# Mutating a nanobody against a DUF905 protein

The target was a DUF905 domain-containing protein from Enterobacteriaceae.

Target sequence: MTAQKEKGKSLLPAGPFTRQQAEYVTAAYRNIFIEDDQGSHFRLALRDADGRILWRAWNFEPEAGTGLNAYIRDYGIQQGPLSLPRS

Starting nanobody: EVQLQASGGGFVQPGGSLRLSCAASGYGFSSYMIGWFRQAPGKEREFVSAIGSGSSRKTYYADSVKGRFTISRDNSKNTVYLQMNSLRAEDTATYYCAPLGSPRYYVGYDDDAYWGQGTQVTVSS

The two are predicted to dock like this:
Amino acid sequence: MTAQKEKGKSLLPAGPFTRQQAEYVTAAYRNIFIEDDQGSHFRLALRDADGRILWRAWNFEPEAGTGLNAYIRDYGIQQGPLSLPRS
Amino acid sequence: EVQLQASGGGFVQPGGSLRLSCAASGYGFSSYMIGWFRQAPGKEREFVSAIGSGSSRKTYYADSVKGRFTISRDNSKNTVYLQMNSLRAEDTATYYCAPLGSPRYYVGYDDDAYWGQGTQVTVSS
């Protein structure tokens, strides 16, 4: 299952997610990290500017993507290139 | 809201066994996936094992403990167990249990408060 790509939509499936899906999310948002990476098991964490975790979930949790997608929508900071011509 | 307390740690020689207990108080124990985590001095807390809620009770293990540790739960006693066999020096750590998927667990503001006191496991010859 590849990560869903699109503007501000769900990036993860509602339940468990894969490493490839997690890597897509961390590449798209600068405040989301893969942590406690033990190979087959790891978590995604969304952090604030002070480094505090705003939300986290393990890749195997039954509703992992549902909670993460909601917090990414509300608190994710996209990796945005500058628009050279003007928006 | 469920409160969890880990116990059962101790000193053991390499190759030995220990069984940890994670006892719940409060409300809602049977609804949560419960996880075991550990932290050695100077290292970040890492995942060890988890057991799901519901009838399926799926289990998950970190690669480093698979085959040596067994997680189980008894909802009638509001307790999760971690049977640790074939212990190694690398298993030395403070072990914590936590309810995964709980709204209070997800917010990181009081992250250390939700881990509780933990239980020390020391594996040394």

The site comprised target strand residues R43 and L54 through W58, with loop residues D36, Q38 through H41, I53 and F60 through P62. Numbering runs sequentially along each chain, without an antibody scheme. All structures and effects on binding were computational predictions, not measurements.

Initially, the nanobody's M33 (CDR1), A50 (CDR2), L100 (CDR3) and framework residues F47 and Y60 surrounded target F60. Its F37 and F47 lay against target W58. Each round mutated the best design so far, called the reference, which stayed unchanged unless noted.

## Round 1: G101L+Y105T

G101L+Y105T ranked worse than the starting design. In CDR3, G101 had grazed target E61, and Y105 had grazed target R56. The variant could not be placed reliably, and neither mutation could be blamed individually.

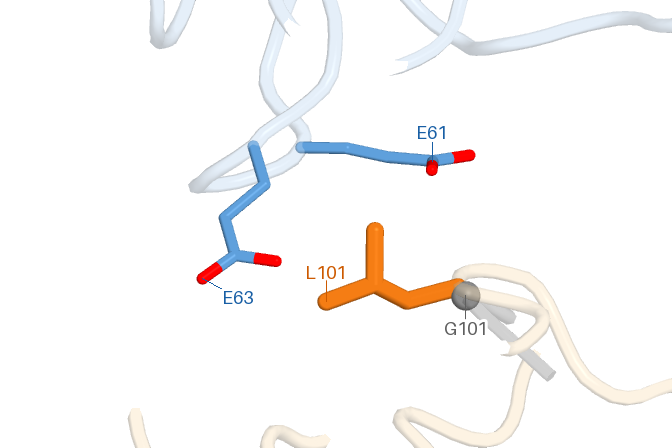
G101L beside target E61 and E63, with the old side chain gray, the new one orange and target residues blue. These views use one predicted model apiece and draw its polar contacts as dashes; the text goes by what most predictions agree on, which may be fewer bonds.

## Round 2: G108A

G108A was predicted to destabilize the complex. CDR3's G108 had brushed target I53, L54 and R56, but alanine left the pose uncertain. The loop may have needed glycine's small size or backbone freedom.

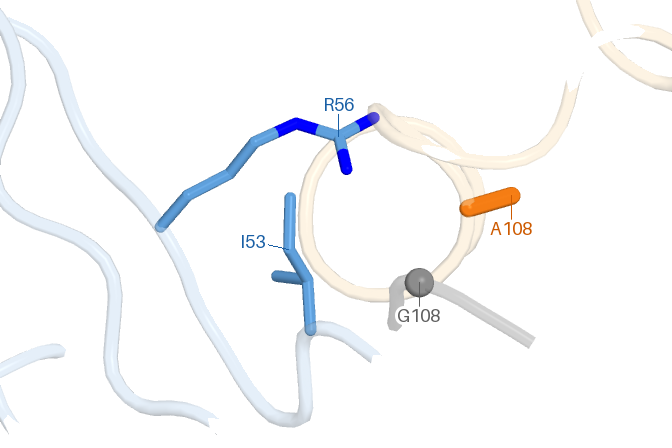
G108A with target I53 and R56.

## Round 3: Y105F

Y105F was a predicted gain and became the reference. Removing the hydroxyl left this CDR3 residue without a consistent target contact. Elsewhere, the backbone of nanobody Y61 gained a hydrogen bond to target H41, and nanobody Y114 settled against target R56. The benefit therefore seemed indirect.

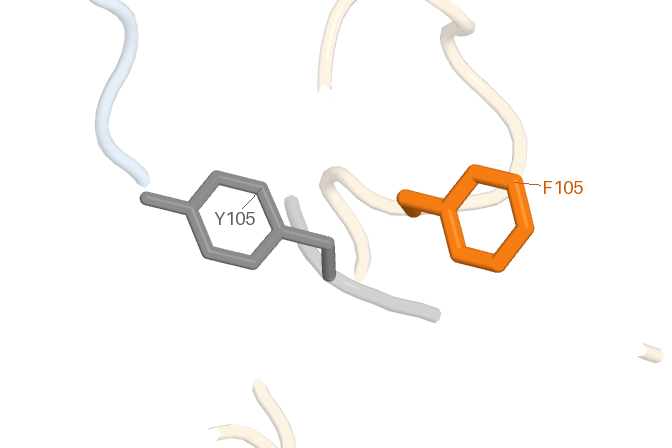
Y105F, with no target residue near enough to draw.

## Round 4: M33Y+A50I

M33Y+A50I was expected to be a much weaker binder. Both original residues had rested on target F60, with M33 also reaching P62. No dependable pose emerged, perhaps because the bulkier pair crowded the target's ring.

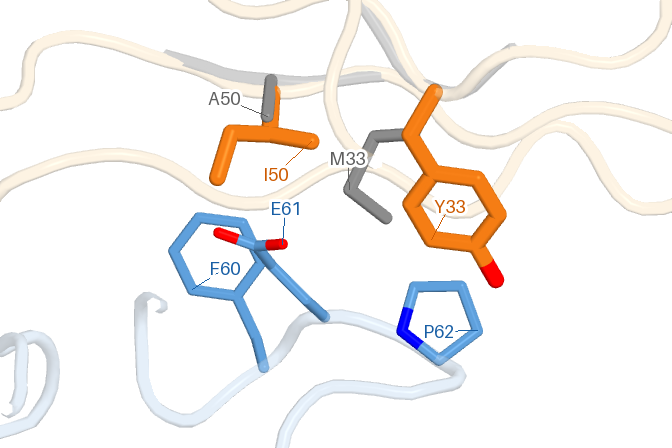
M33Y+A50I with target F60, E61 and P62.

## Round 5: A50G+L100G+F105L

A50G+L100G+F105L brought a large predicted loss, and the pose became uncertain. A50 had contacted target F60, while L100 had covered W58, F60 and E61. The glycines plausibly removed nonpolar packing there, although the simultaneous change at 105 prevented a clean attribution.

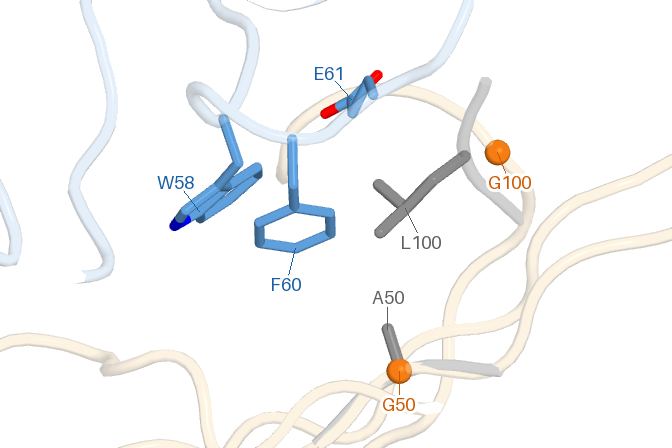
L100G+A50G with target W58, F60 and E61.

## Round 6: L100R+P103T+F105D

L100R+P103T+F105D ranked far worse, without a trustworthy pose. Arginine put a charge where leucine had met the target's aromatic rings, a likely mismatch. Losing P103, which had skimmed target W55 and E63, or charging position 105 could also have reshaped CDR3.

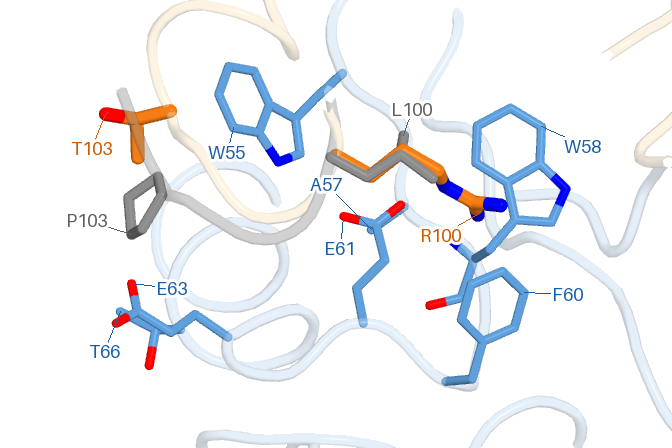
L100R+P103T with target W55, W58, F60, E61 and E63.

## Round 7: Y106V

Y106V left the ranking essentially unchanged and was not kept. CDR3's Y106 had leaned on target W55 and E61 and hydrogen-bonded to E61; valine retained only W55. Target R56 also lost its salt bridge with nanobody D111 and its packing with Y114. The contacts did not explain why these losses cost so little.

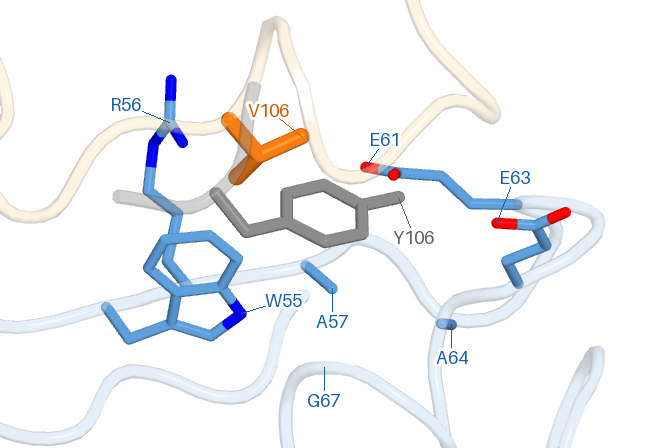
Y106V with target W55, R56 and E61.

## Round 8: G101L+Y106F

G101L+Y106F was predicted to destabilize the complex greatly, and no convincing pose remained. Both G101's backbone and Y106 had hydrogen-bonded to target E61. Since valine at 106 had given up its bond without penalty, G101L was the likelier cause.

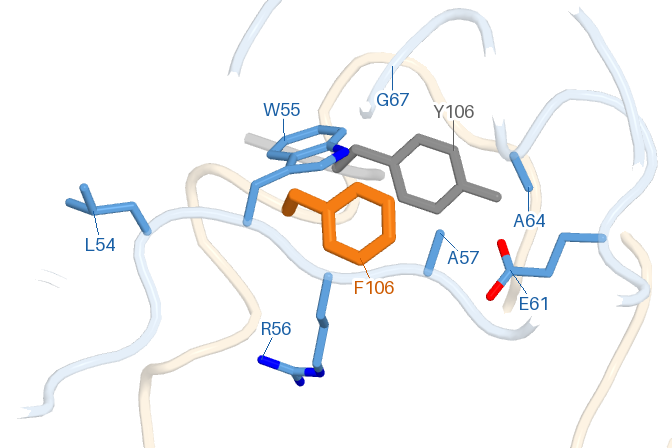
Y106F with target W55, R56 and E61.

## Round 9: G101R+Y106I+Y114W

G101R+Y106I+Y114W was expected to bind far more weakly. The original CDR3 residues had engaged target E61, W55 and R56, but the variant's placement was unresolved. Arginine might have seemed a natural partner for E61, yet this combination again suggested limited room at 101.

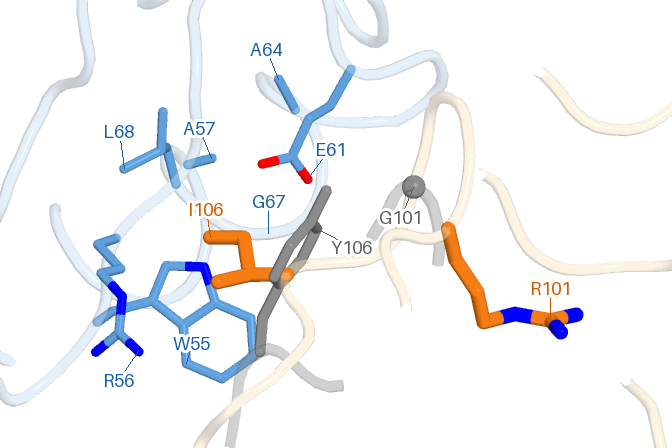
Y106I+G101R with target W55, R56 and E61.

## Round 10: Y106N+V107M

Y106N+V107M was predicted to stabilize the complex greatly and became the reference. Both positions still lay against target W55, and N106 preserved hydrogen bonding to E61. N106 also bonded to the backbone of target R56 through both its side chain and its own backbone. Nanobody F105 now packed against R56 and W58, its backbone bonding to R56.

The Y61 bond to target H41 disappeared, as did the D111 and Y114 contacts with R56. Asparagine's short amide can both donate and accept hydrogen bonds, which plausibly suited the exposed strand, but its contribution was not separated from methionine's.

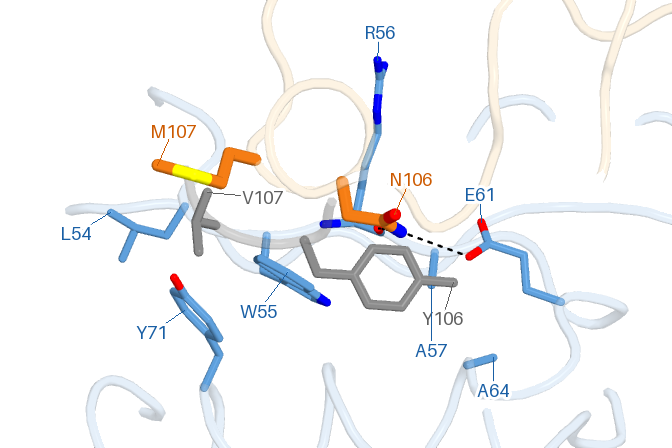
Y106N+V107M with target W55, R56 and E61.

## Round 11: L100F+F105Y+M107P

L100F+F105Y+M107P ranked much worse. F100 kept leucine's contacts with target F60 and E61, but Y105 let go of R56 and W58, and P107 traded W55 packing for a glancing touch on R56. Nanobody N106 lost its backbone pairing with R56 and its bond to E61, although Y61 regained target H41. Proline's rigid backbone may have pulled the neighboring residues out of line.

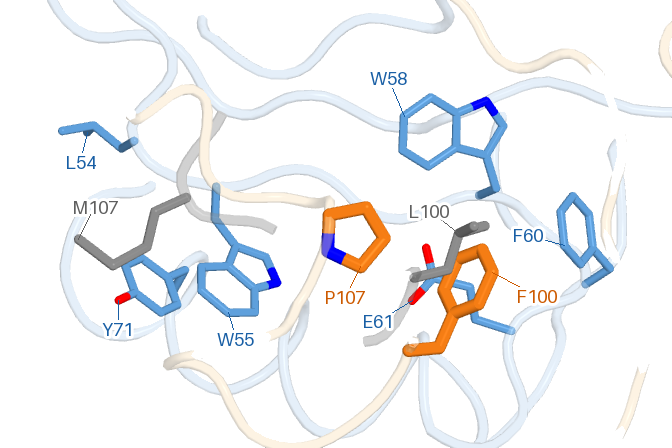
L100F+M107P with target W55, W58, F60 and E61.

## Round 12: L100D+P103S+F105L

L100D+P103S+F105L produced a steep predicted loss with no reliable pose. Aspartate replaced a leucine lying against target F60 and E61, potentially exchanging nonpolar contact for charge repulsion. P103's light touch on target W55 and F105's packing on R56 and W58 were also at stake.

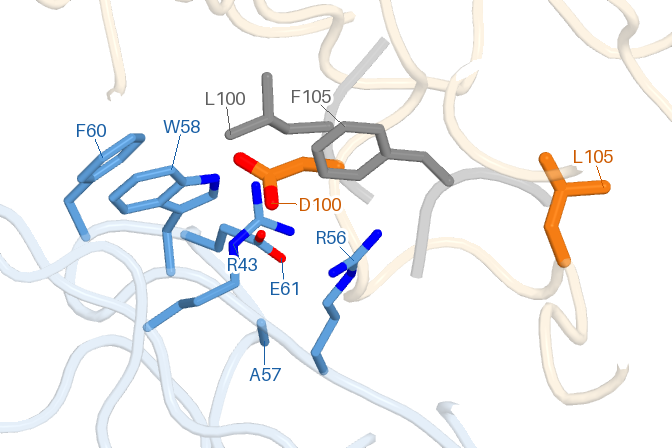
L100D+F105L with target R56, W58, F60 and E61.

## Round 13: G101A+G108D

G101A+G108D was expected to be a far weaker binder. A101 grazed target E61 as glycine had, while D108 lost the faint contacts with I53 and R56. Nanobody Y109 gained packing on target R43 and R56. These contacts hardly explained the drop, which may have reflected backbone strain from replacing the glycines.

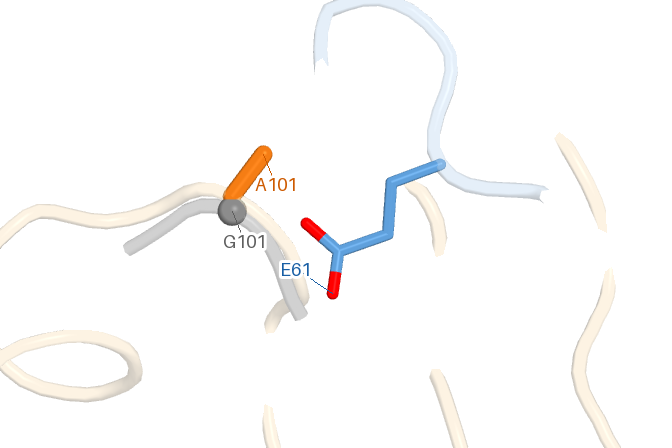
G101A with target E61.

## Round 14: L100Q+G101K+F105S

L100Q+G101K+F105S ranked far below the reference and could not be positioned with confidence. Polar side chains replaced the leucine on target F60 and the phenylalanine on R56 and W58, while lysine displaced the glycine beside E61. Lost packing and crowding were both plausible causes.

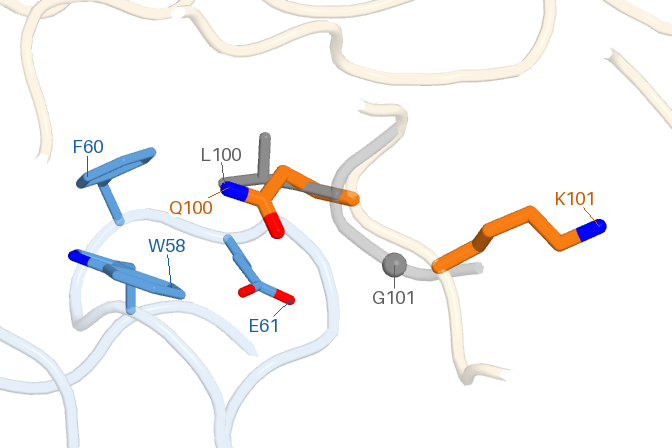
L100Q+G101K with target W58, F60 and E61.

## Round 15: P103G+F105L+Y109D

P103G+F105L+Y109D was a predicted gain and became the reference. G103 still skimmed target W55. L105 gave up the ring's packing but kept the backbone bond to target R56. D109 lost tyrosine's faint contact with R56, while neighboring D110 formed a salt bridge with that arginine.

Nanobody Y61 regained its bond to target H41, F47 lost one to D36, and L100 left E61. Nanobody E44 replaced E46 near the like-charged target D36. A more flexible, more acidic loop may have presented D110 better, though no mutation was isolated. F105L's presence here suggested that its companions had driven the losses in rounds 5 and 12.

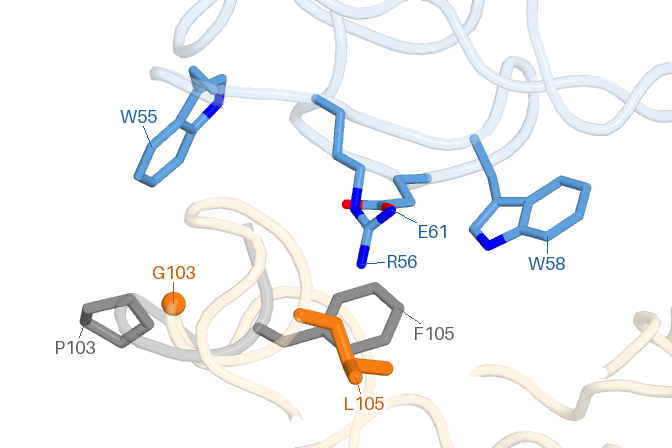
F105L+P103G with target W55, R56, W58 and E61.

## Round 16: A50W+G101R+N106H

A50W+G101R+N106H was predicted to destabilize the complex severely, leaving no credible pose. Bulky residues replaced A50 against target F60 and G101 beside E61. Histidine may also have been unable to reproduce N106's hydrogen bonds to target R56 and E61.

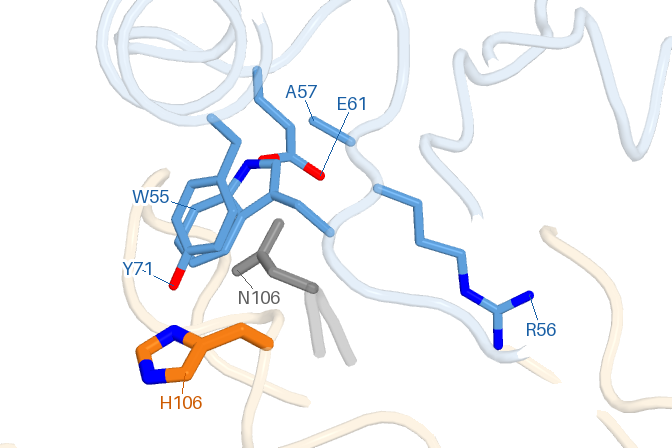
N106H with target W55, R56 and E61.

## What this target wants from a binder

The best design came from round 15 and carried P103G+Y105L+Y106N+V107M+Y109D. It ranked far better than the start and had a confidently predicted interface.

Final nanobody: EVQLQASGGGFVQPGGSLRLSCAASGYGFSSYMIGWFRQAPGKEREFVSAIGSGSSRKTYYADSVKGRFTISRDNSKNTVYLQMNSLRAEDTATYYCAPLGSGRLNMGDDDDAYWGQGTQVTVSS

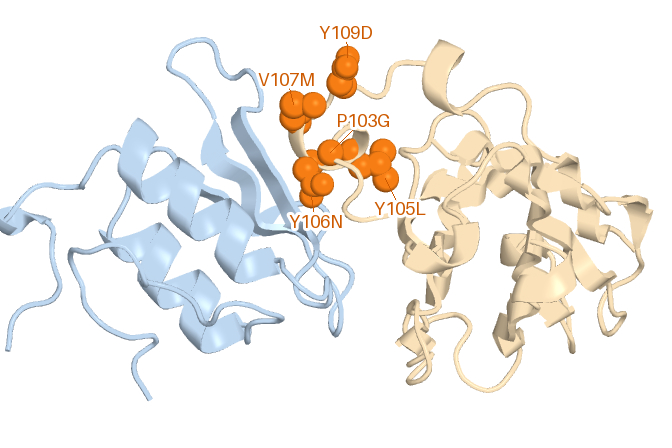
The final complex, with the target pale blue, the nanobody pale orange and the mutated side chains as orange spheres.

The predictions favored nonpolar cover for target W58 and F60, supplied by nanobody M33, F37, F47, A50, Y60 and L100. The backbones of nanobody F47 and Y61 bonded to target Q38 and H41, respectively, and nanobody D63 bonded to target S40.

In CDR3, they favored a small amide at 106 bridging target E61 and the R56 backbone, a hydrophobic residue at 107 against W55, and an acid at 110 facing R56. Position 105 contributed through its backbone and accommodated leucine or phenylalanine.

They disfavored replacing the nanobody's small A50, G101 and G108 or its aliphatic L100, as well as placing proline at 107. Of these, only G108A was tested alone, so the other cautions rested on combined mutations.